# Changing a nanobody against a DUF424 domain-containing protein

Target, a DUF424 domain-containing protein from unclassified Candidatus Altiarchaeales: MVYTKIHRSGGEVLLAVCDKEIVGEKLGDKDLVLEVKESFYKGDLIGIDEAIGLMENATIVNMVGNRIVAAAVDAGIITEKNTMEISGVKHAQIAFMI

Starting nanobody, numbered sequentially along the chain: QVQLVESGGGLVQPGGSLRLSCAASGFTFSDYDMNWYRQVPGQGLEWVTSIYVNDNKKYADSVKGRFTVSRDNPKSTVSLQMNSLKPEDTGVYYCMAYNLRDPSDYHWGQGTQVTVSS

Structure prediction before any mutation:
Amino acid sequence: MVYTKIHRSGGEVLLAVCDKEIVGEKLGDKDLVLEVKESFYKGDLIGIDEAIGLMENATIVNMVGNRIVAAAVDAGIITEKNTMEISGVKHAQIAFMI
Amino acid sequence: QVQLVESGGGLVQPGGSLRLSCAASGFTFSDYDMNWYRQVPGQGLEWVTSIYVNDNKKYADSVKGRFTVSRDNPKSTVSLQMNSLKPEDTGVYYCMAYNLRDPSDYHWGQGTQVTVSS
């Protein structure tokens, strides 16, 4: 299960996704910090396969969590080259066009 | 106000080189990951490269070994050195700034045209 939230601005459709268990956490250390903010990530709680399906309609996807990132790589939506890791947790942000 | 302004695009022959620059203002540049994307008209954006706040760099497979991204935090600029250019590299190149601490805080440049043609 993952949290998903859609943010719309102009022509952009940003899909924010995070693994359920990490929402609200601060990842990293003094040099590099990612906050998994509830206001940005905590929307609908859905299955990982459903979240992957939503990415097809987004212009930007921002994802954090080892489960959702692995699923997106397996689905061919991103490559491991698009990912970074902070405190053992993977993150990716990537833009698409339809 | 936030601005990202790309420059350095142009027409170049296959095998040539270009150096793109993106000048940033209106935000604390050293807090942002910097990204390059490109777009052929009528197609989607393609991620090209990222350079993170810790100077770690990532490249798309299609450009690895040919392109080099760098940043100059005192000058608030990110640069893209493009060597061994191919017709497939043709497109509008955008820089994009992304704040890792606030994922709703991202900004796009206006783009610069790169054309690789005989």
């Amino acid at each position: 299960m993952v949290y998903t939230k859609i943010h719309r601005s102009g022509g952009e459709v940003l899909l924010a996704v995070c693994d359920k268990e990490i929402v609200g956490e601060k990842l990293g250390d003094k040099d590099l910090v990612l906050e998994v903010k509830e206001s940005f990530y905590k929307g609908d709680l859905i299955g990982i396969d459903e979240a992957i399906g939503l990415m097809e309609n987004a212009t930007i996807v921002n994802m954090v969590g080892n489960r959702i990132v692995a699923a997106a790589v397996d689905a061919g939506i991103i490559t491991e080259k698009n990912t970074m890791e902070i405190s053992g947790v993977k993150h990716a942000q990537i833009a698409f066009m339809i | 106000q936030v601005q990202l302004v790309e420059s350095g695009g142009g027409l170049v022959q296959p095998g040539g080189s270009l150096r793109l620059s993106c000048a940033a203002s209106g935000f604390t540049f050293s807090d942002y990951d910097m990204n390059w994307y490109r777009q052929v008209p009528g197609q989607g954006l393609e991620w090209v490269t990222s350079i993170y706040v810790n100077d770690n760099k990532k490249y798309a497979d299609s450009v690895k070994g040919r392109f080099t991204v760098s940043r100059d935090n005192p000058k608030s600029t990110v640069s893209l050195q493009m060597n061994s250019l191919k017709p497939e590299d043709t497109g509008v190149y955008y820089c994009m700034a992304y704040n890792l601490r606030d994922p709703s805080d991202y900004h796009w440049g206006q783009g610069t045209q790169v054309t690789v043609s005989s």

Every structure and binding outcome here comes from computation rather than experiment.

## D102→W

Problem: Binder D102, in CDR3, grazes target K37. True or false: with D102→W, predicted binding falls below that of the template, meaning the best design so far.

Solution: True, it is predicted to bind less well, so the starting design remains the template. The variant has no reliable pose, and contacts cannot explain the decline.

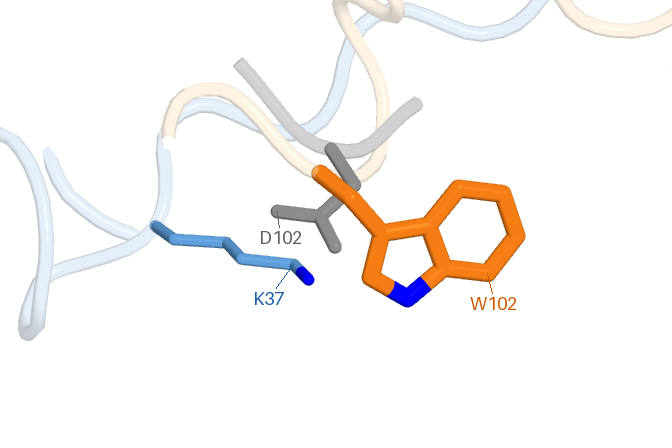
D102→W beside target K37, with the old side chain gray, the new one orange and the target blue. In every panel, a dashed line is a polar contact in that particular model; only those that persist from model to model count as bonds in the text.

## V53→I/K58→N/Y98→W

Problem: In CDR2, V53 grazes target L32 and K58 hydrogen-bonds to the backbone of target T83. In CDR3, Y98 hydrogen-bonds to target N62 and H91 and lies against H91 and Q93. What would you anticipate from V53→I/K58→N/Y98→W?

Solution: A large predicted improvement, making this the template. I53 rests on target L32, N58 hydrogen-bonds to the target backbone at K81 and T83, and W98 meets target I60 and Q93, hydrogen-bonding to the latter. Fuller packing and less positive charge near target K81 may both help, but no change can be credited alone.

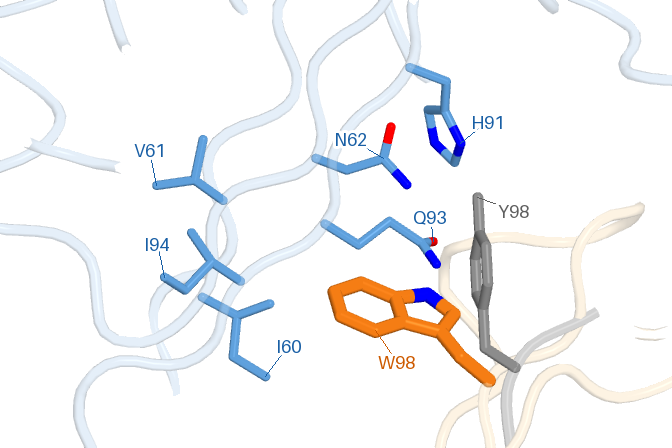
Y98→W among target I60, N62, H91 and Q93.

## S104→D

Problem: S104, in CDR3, brushes target F40. Is the S104→D variant predicted to bind more tightly?

Solution: No, modelled binding is far weaker. D104 presses against target F40, where a charged group probably loses water without gaining a partner.

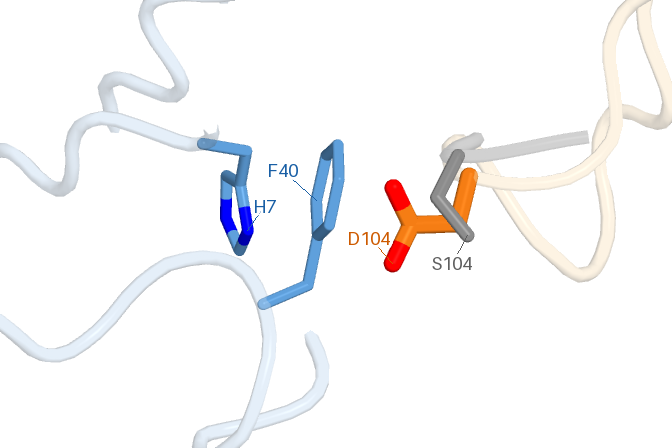
S104→D near target H7 and F40.

## P103→Y

Problem: P103, in CDR3, rests on target F40. Is P103→Y expected to bind worse?

Solution: Yes, worse. Y103 reaches target L34, F40, Y41, N62, H91 and Q93, and binder L45 gains a backbone hydrogen bond to target F96, but binder L100 loses target L34. The bulky ring may unsettle a loop that proline holds in shape.

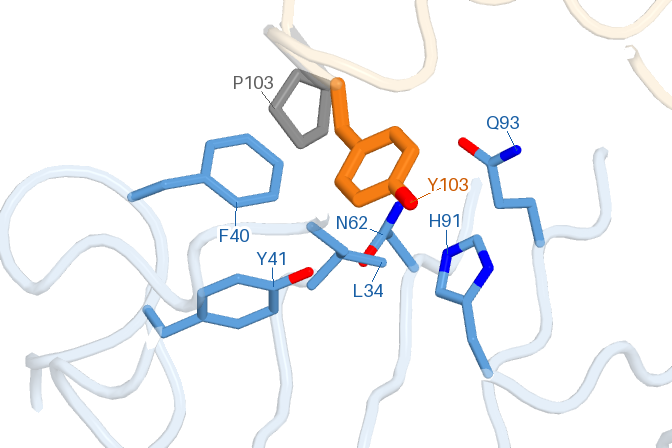
P103→Y among target L34, F40, Y41 and H91.

## Y52→A

Problem: Y52, in CDR2, lies against target M84. True or false: with Y52→A, predicted binding falls short of the template's.

Solution: True, it is predicted to bind less well. A52 makes no lasting contact and binder N58 loses both backbone hydrogen bonds, although binder L45 gains one to target F96. The ring probably helps seat CDR2.

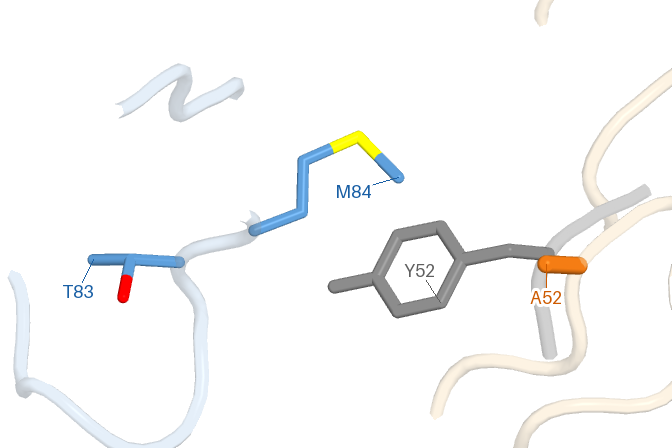
Y52→A beside target T83 and M84.

## S104→L

Problem: Binder S104 only skims target F40. What would you anticipate from S104→L?

Solution: A predicted improvement, and the change joins the template. L104 nestles against target H7 and F40, whose rings seem to suit a nonpolar side chain better than serine or aspartate.

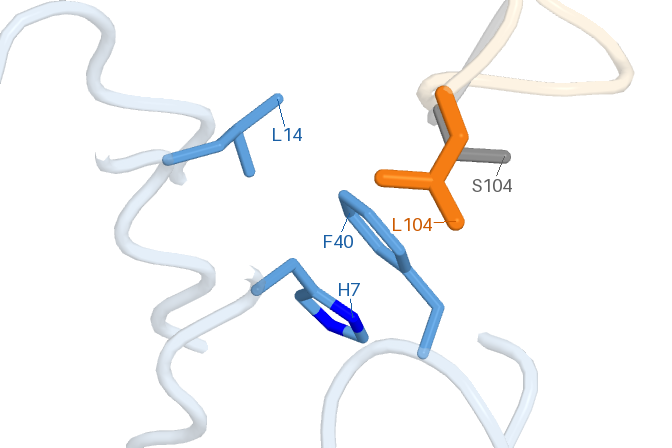
S104→L near target H7, L14 and F40.

## W98→L/R101→K/L104→S

Problem: In CDR3, W98 touches and hydrogen-bonds to target Q93, the R101 backbone bonds to target K37, and L104 covers target H7 and F40. Is W98→L/R101→K/L104→S predicted to bind more tightly?

Solution: No, computed binding is much weaker, and the pose shifts. L98 touches Q93 without a hydrogen bond, while K101 and S104 make only glancing contacts. Giving up L104 likely accounts for part of the loss.

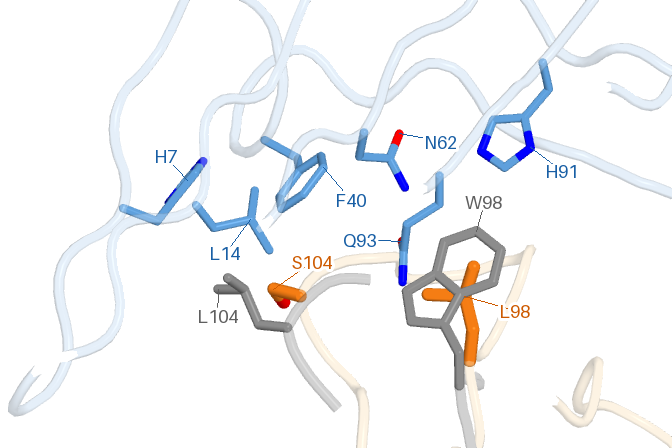
W98→L and L104→S with target H7, F40 and Q93.

## L100→E

Problem: L100, in CDR3, sits against target L34. Is L100→E expected to bind worse?

Solution: Yes, far worse. E100 hydrogen-bonds to target H91, which apparently cannot repay the lost packing and the cost of a charge beside nonpolar residues.

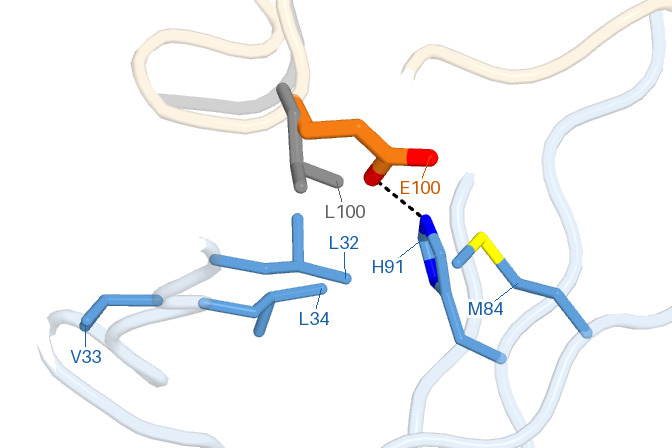
L100→E among target L32, V33, L34 and H91.

## D33→F/Y52→D/N58→K

Problem: D33, in CDR1, has no stable contact, while Y52 rests on target M84 and N58 bonds to the target backbone at K81 and T83. True or false: D33→F/Y52→D/N58→K lowers predicted binding.

Solution: True, and by a wide margin. No dependable pose emerges. Disrupting CDR2 is a plausible cause, though this variant cannot separate the changes.

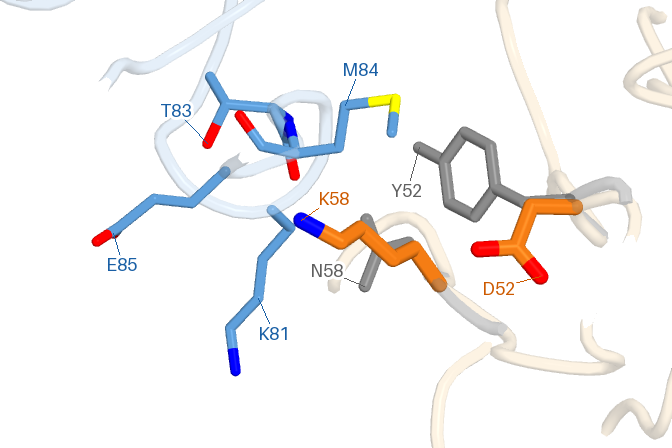
N58→K and Y52→D, laid onto the template's pose, near target K81, T83 and M84.

## Y52→D

Problem: Binder Y52 covers target M84. What would you anticipate from Y52→D alone?

Solution: A steep predicted decline, with no trustworthy pose. This change is damaging by itself, probably because a short, charged side chain cannot replace a ring against methionine.

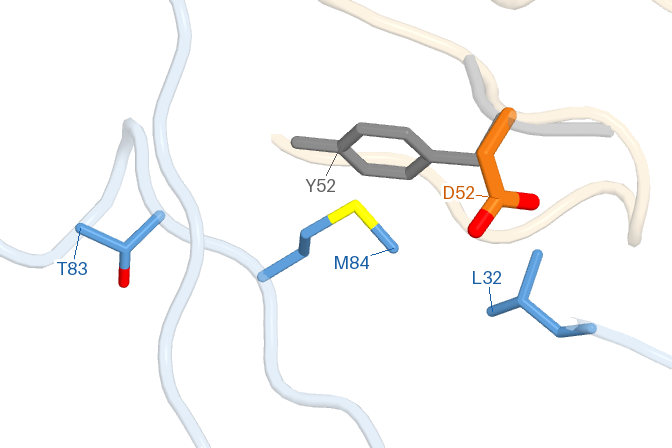
Y52→D, laid onto the template's pose, near target L32, T83 and M84.

## N58→Q/W98→M/R101→M

Problem: Binder N58 hydrogen-bonds to the target backbone at K81 and T83, W98 to target Q93, and the R101 backbone to target K37. Is N58→Q/W98→M/R101→M predicted to bind more tightly?

Solution: No, modelled binding is far weaker, although binder D61 gains contact with target K81. Q58 merely brushes the target, M98 touches Q93 without a hydrogen bond, and M101 keeps the backbone bond. The bonds lost at 58 and 98 are the likeliest causes.

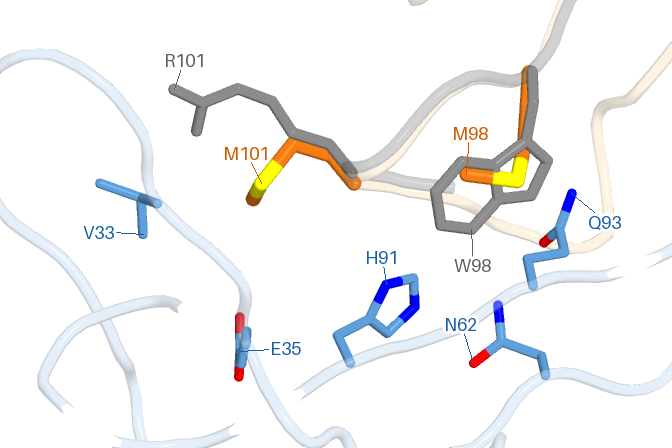
W98→M and R101→M with target V33, E35, H91 and Q93.

## Y52→N

Problem: Binder Y52 leans on target M84. Is the uncharged replacement Y52→N expected to bind worse?

Solution: Yes, far worse, and its pose is uncertain. Charge alone therefore seems not to explain the aspartate result. Losing the ring appears costly, and a short polar replacement costlier than alanine.

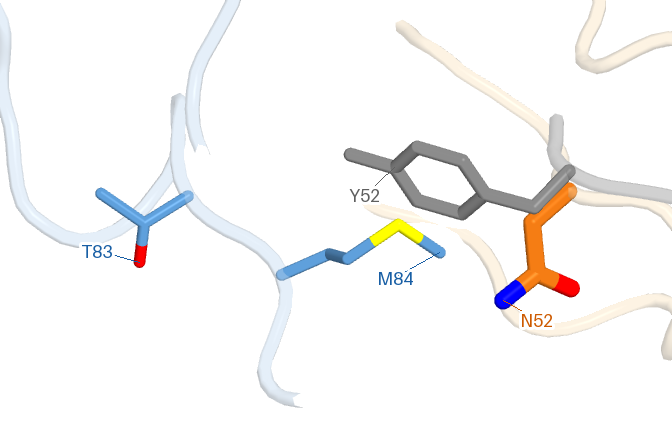
Y52→N beside target T83 and M84.

## N58→Q/L104→S/Y106→F

Problem: Binder N58 bonds to the target backbone, L104 meets target H7 and F40, and Y106, in CDR3, lies across target E12, L14 and I60. True or false: with N58→Q/L104→S/Y106→F, predicted binding drops below the template's.

Solution: True, far below. F106 keeps the tyrosine's contacts, whereas Q58 and S104 hardly reach their partners, which points to those two changes.

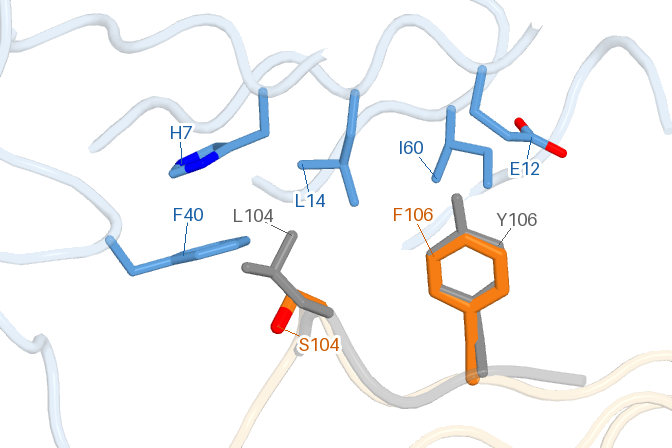
Y106→F and L104→S with target H7, E12, L14, F40 and I60.

## D33→N/Y52→D/N58→K

Problem: Binder D33 lacks a steady partner, Y52 touches target M84, and N58 bonds to target K81 and T83. What would you anticipate from D33→N/Y52→D/N58→K?

Solution: A large predicted decline, without a reliable pose. Y52→D does the same alone, so little can be learned about position 33.

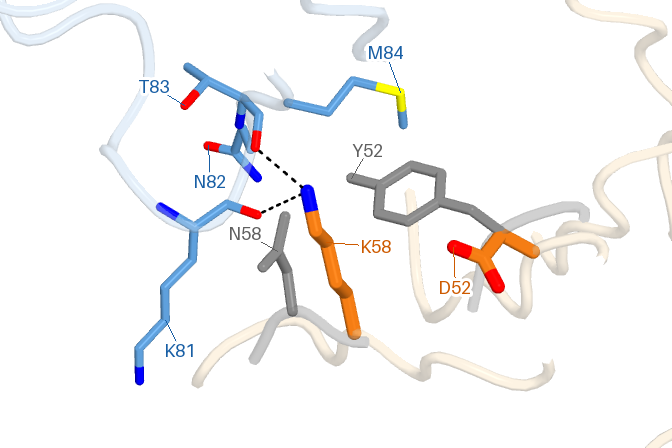
N58→K and Y52→D near target K81, N82, T83 and M84.

## N58→Q

Problem: Binder N58 rests on target K81 and hydrogen-bonds to the backbone there and at T83. Is N58→Q alone predicted to bind more tightly?

Solution: No, computed binding is weaker. Q58 only grazes those residues, probably because its extra methylene puts the amide out of register with the backbone.

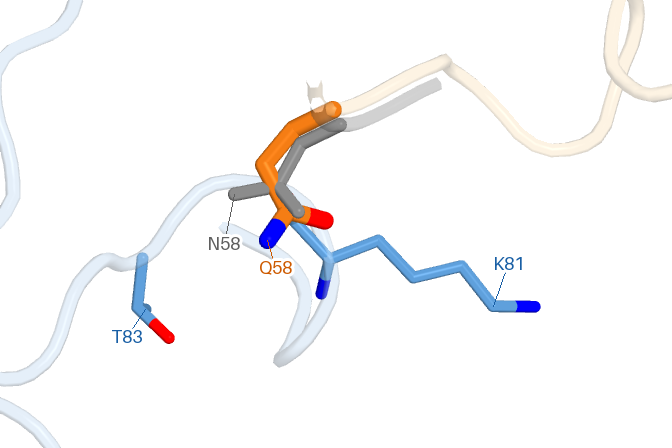
N58→Q beside target K81 and T83.

## Y52→F/N58→S/P103→E

Problem: Binder Y52 meets target M84, N58 bonds to target K81 and T83, and P103 sits on target F40. Is Y52→F/N58→S/P103→E expected to bind worse?

Solution: Yes, much worse. F52 keeps M84, and E103 keeps F40 while adding a salt bridge to target K37, but S58 bonds only to K81. The lost hydrogen bond and a looser CDR3 may outweigh the salt bridge.

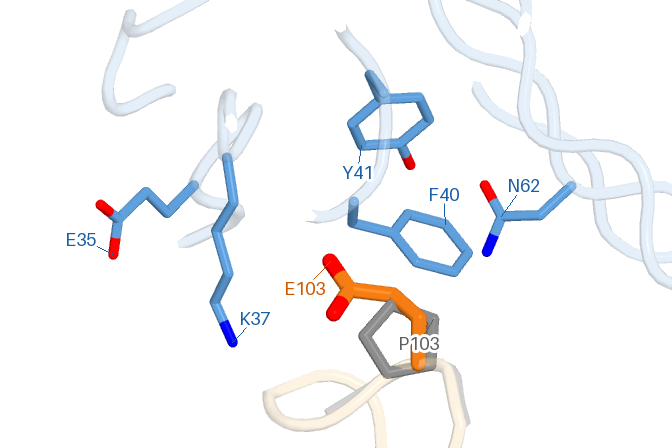
P103→E near target K37, F40 and Y41.

## Y106→S

Problem: Binder Y106 spans target E12, L14 and I60. True or false: Y106→S weakens predicted binding.

Solution: True, greatly. S106 just brushes target E12 and is presumably too small to cover the nonpolar patch at L14 and I60.

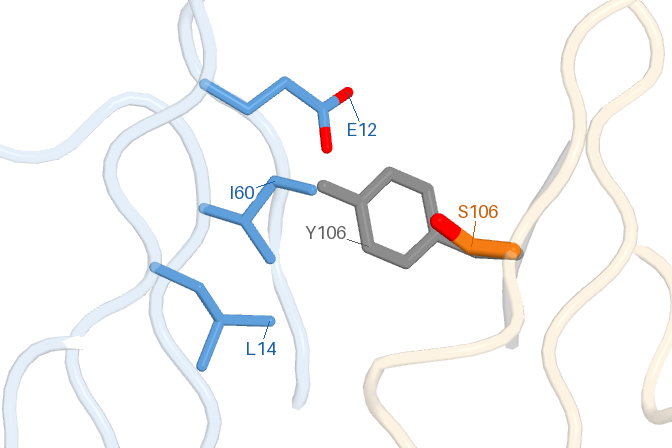
Y106→S beside target E12, L14 and I60.

## The best design and what the target favors

The best design carries V53→I/K58→N/Y98→W/S104→L and is predicted to bind far better than the starting nanobody.

Its sequence: QVQLVESGGGLVQPGGSLRLSCAASGFTFSDYDMNWYRQVPGQGLEWVTSIYINDNKNYADSVKGRFTVSRDNPKSTVSLQMNSLKPEDTGVYYCMAWNLRDPLDYHWGQGTQVTVSS

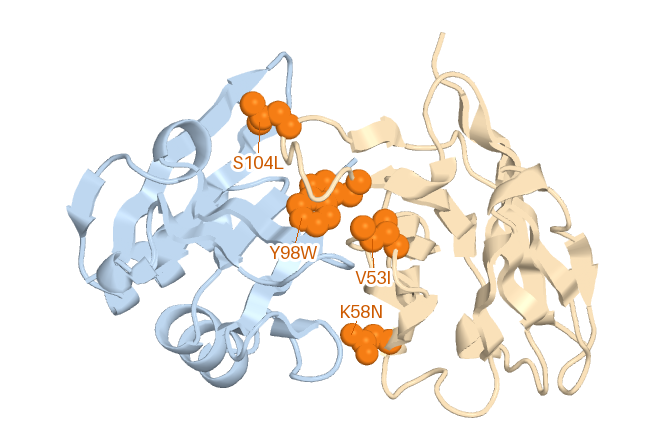
The final complex, with the target pale blue, the binder pale orange and the changed side chains as orange spheres.

In CDR2, the predictions favor an aromatic ring at 52 against target M84, and asparagine at 58, whose length suits the target backbone at K81 and T83. Isoleucine at 53 on target L32 and, in CDR3, tryptophan at 98 on target Q93 belong to the favored combination, though neither is tested alone.

Elsewhere in CDR3 they favor nonpolar packing: leucine at 100 on target L34, proline at 103 on target F40, leucine at 104 on target H7 and F40, and a ring at 106 over target L14 and I60. The unchanged framework adds to the modelled interface, with Y37, L45, Y94 and W108 along target A95 to I98, and W47 on target K81 and N82.

The predictions argue against acidic side chains at 100 and 104, small replacements for the rings at 52 and 106, a longer amide at 58, and a bulky ring at 103. An added contact or salt bridge is no assurance of better predicted binding when existing packing or hydrogen bonds are given up for it.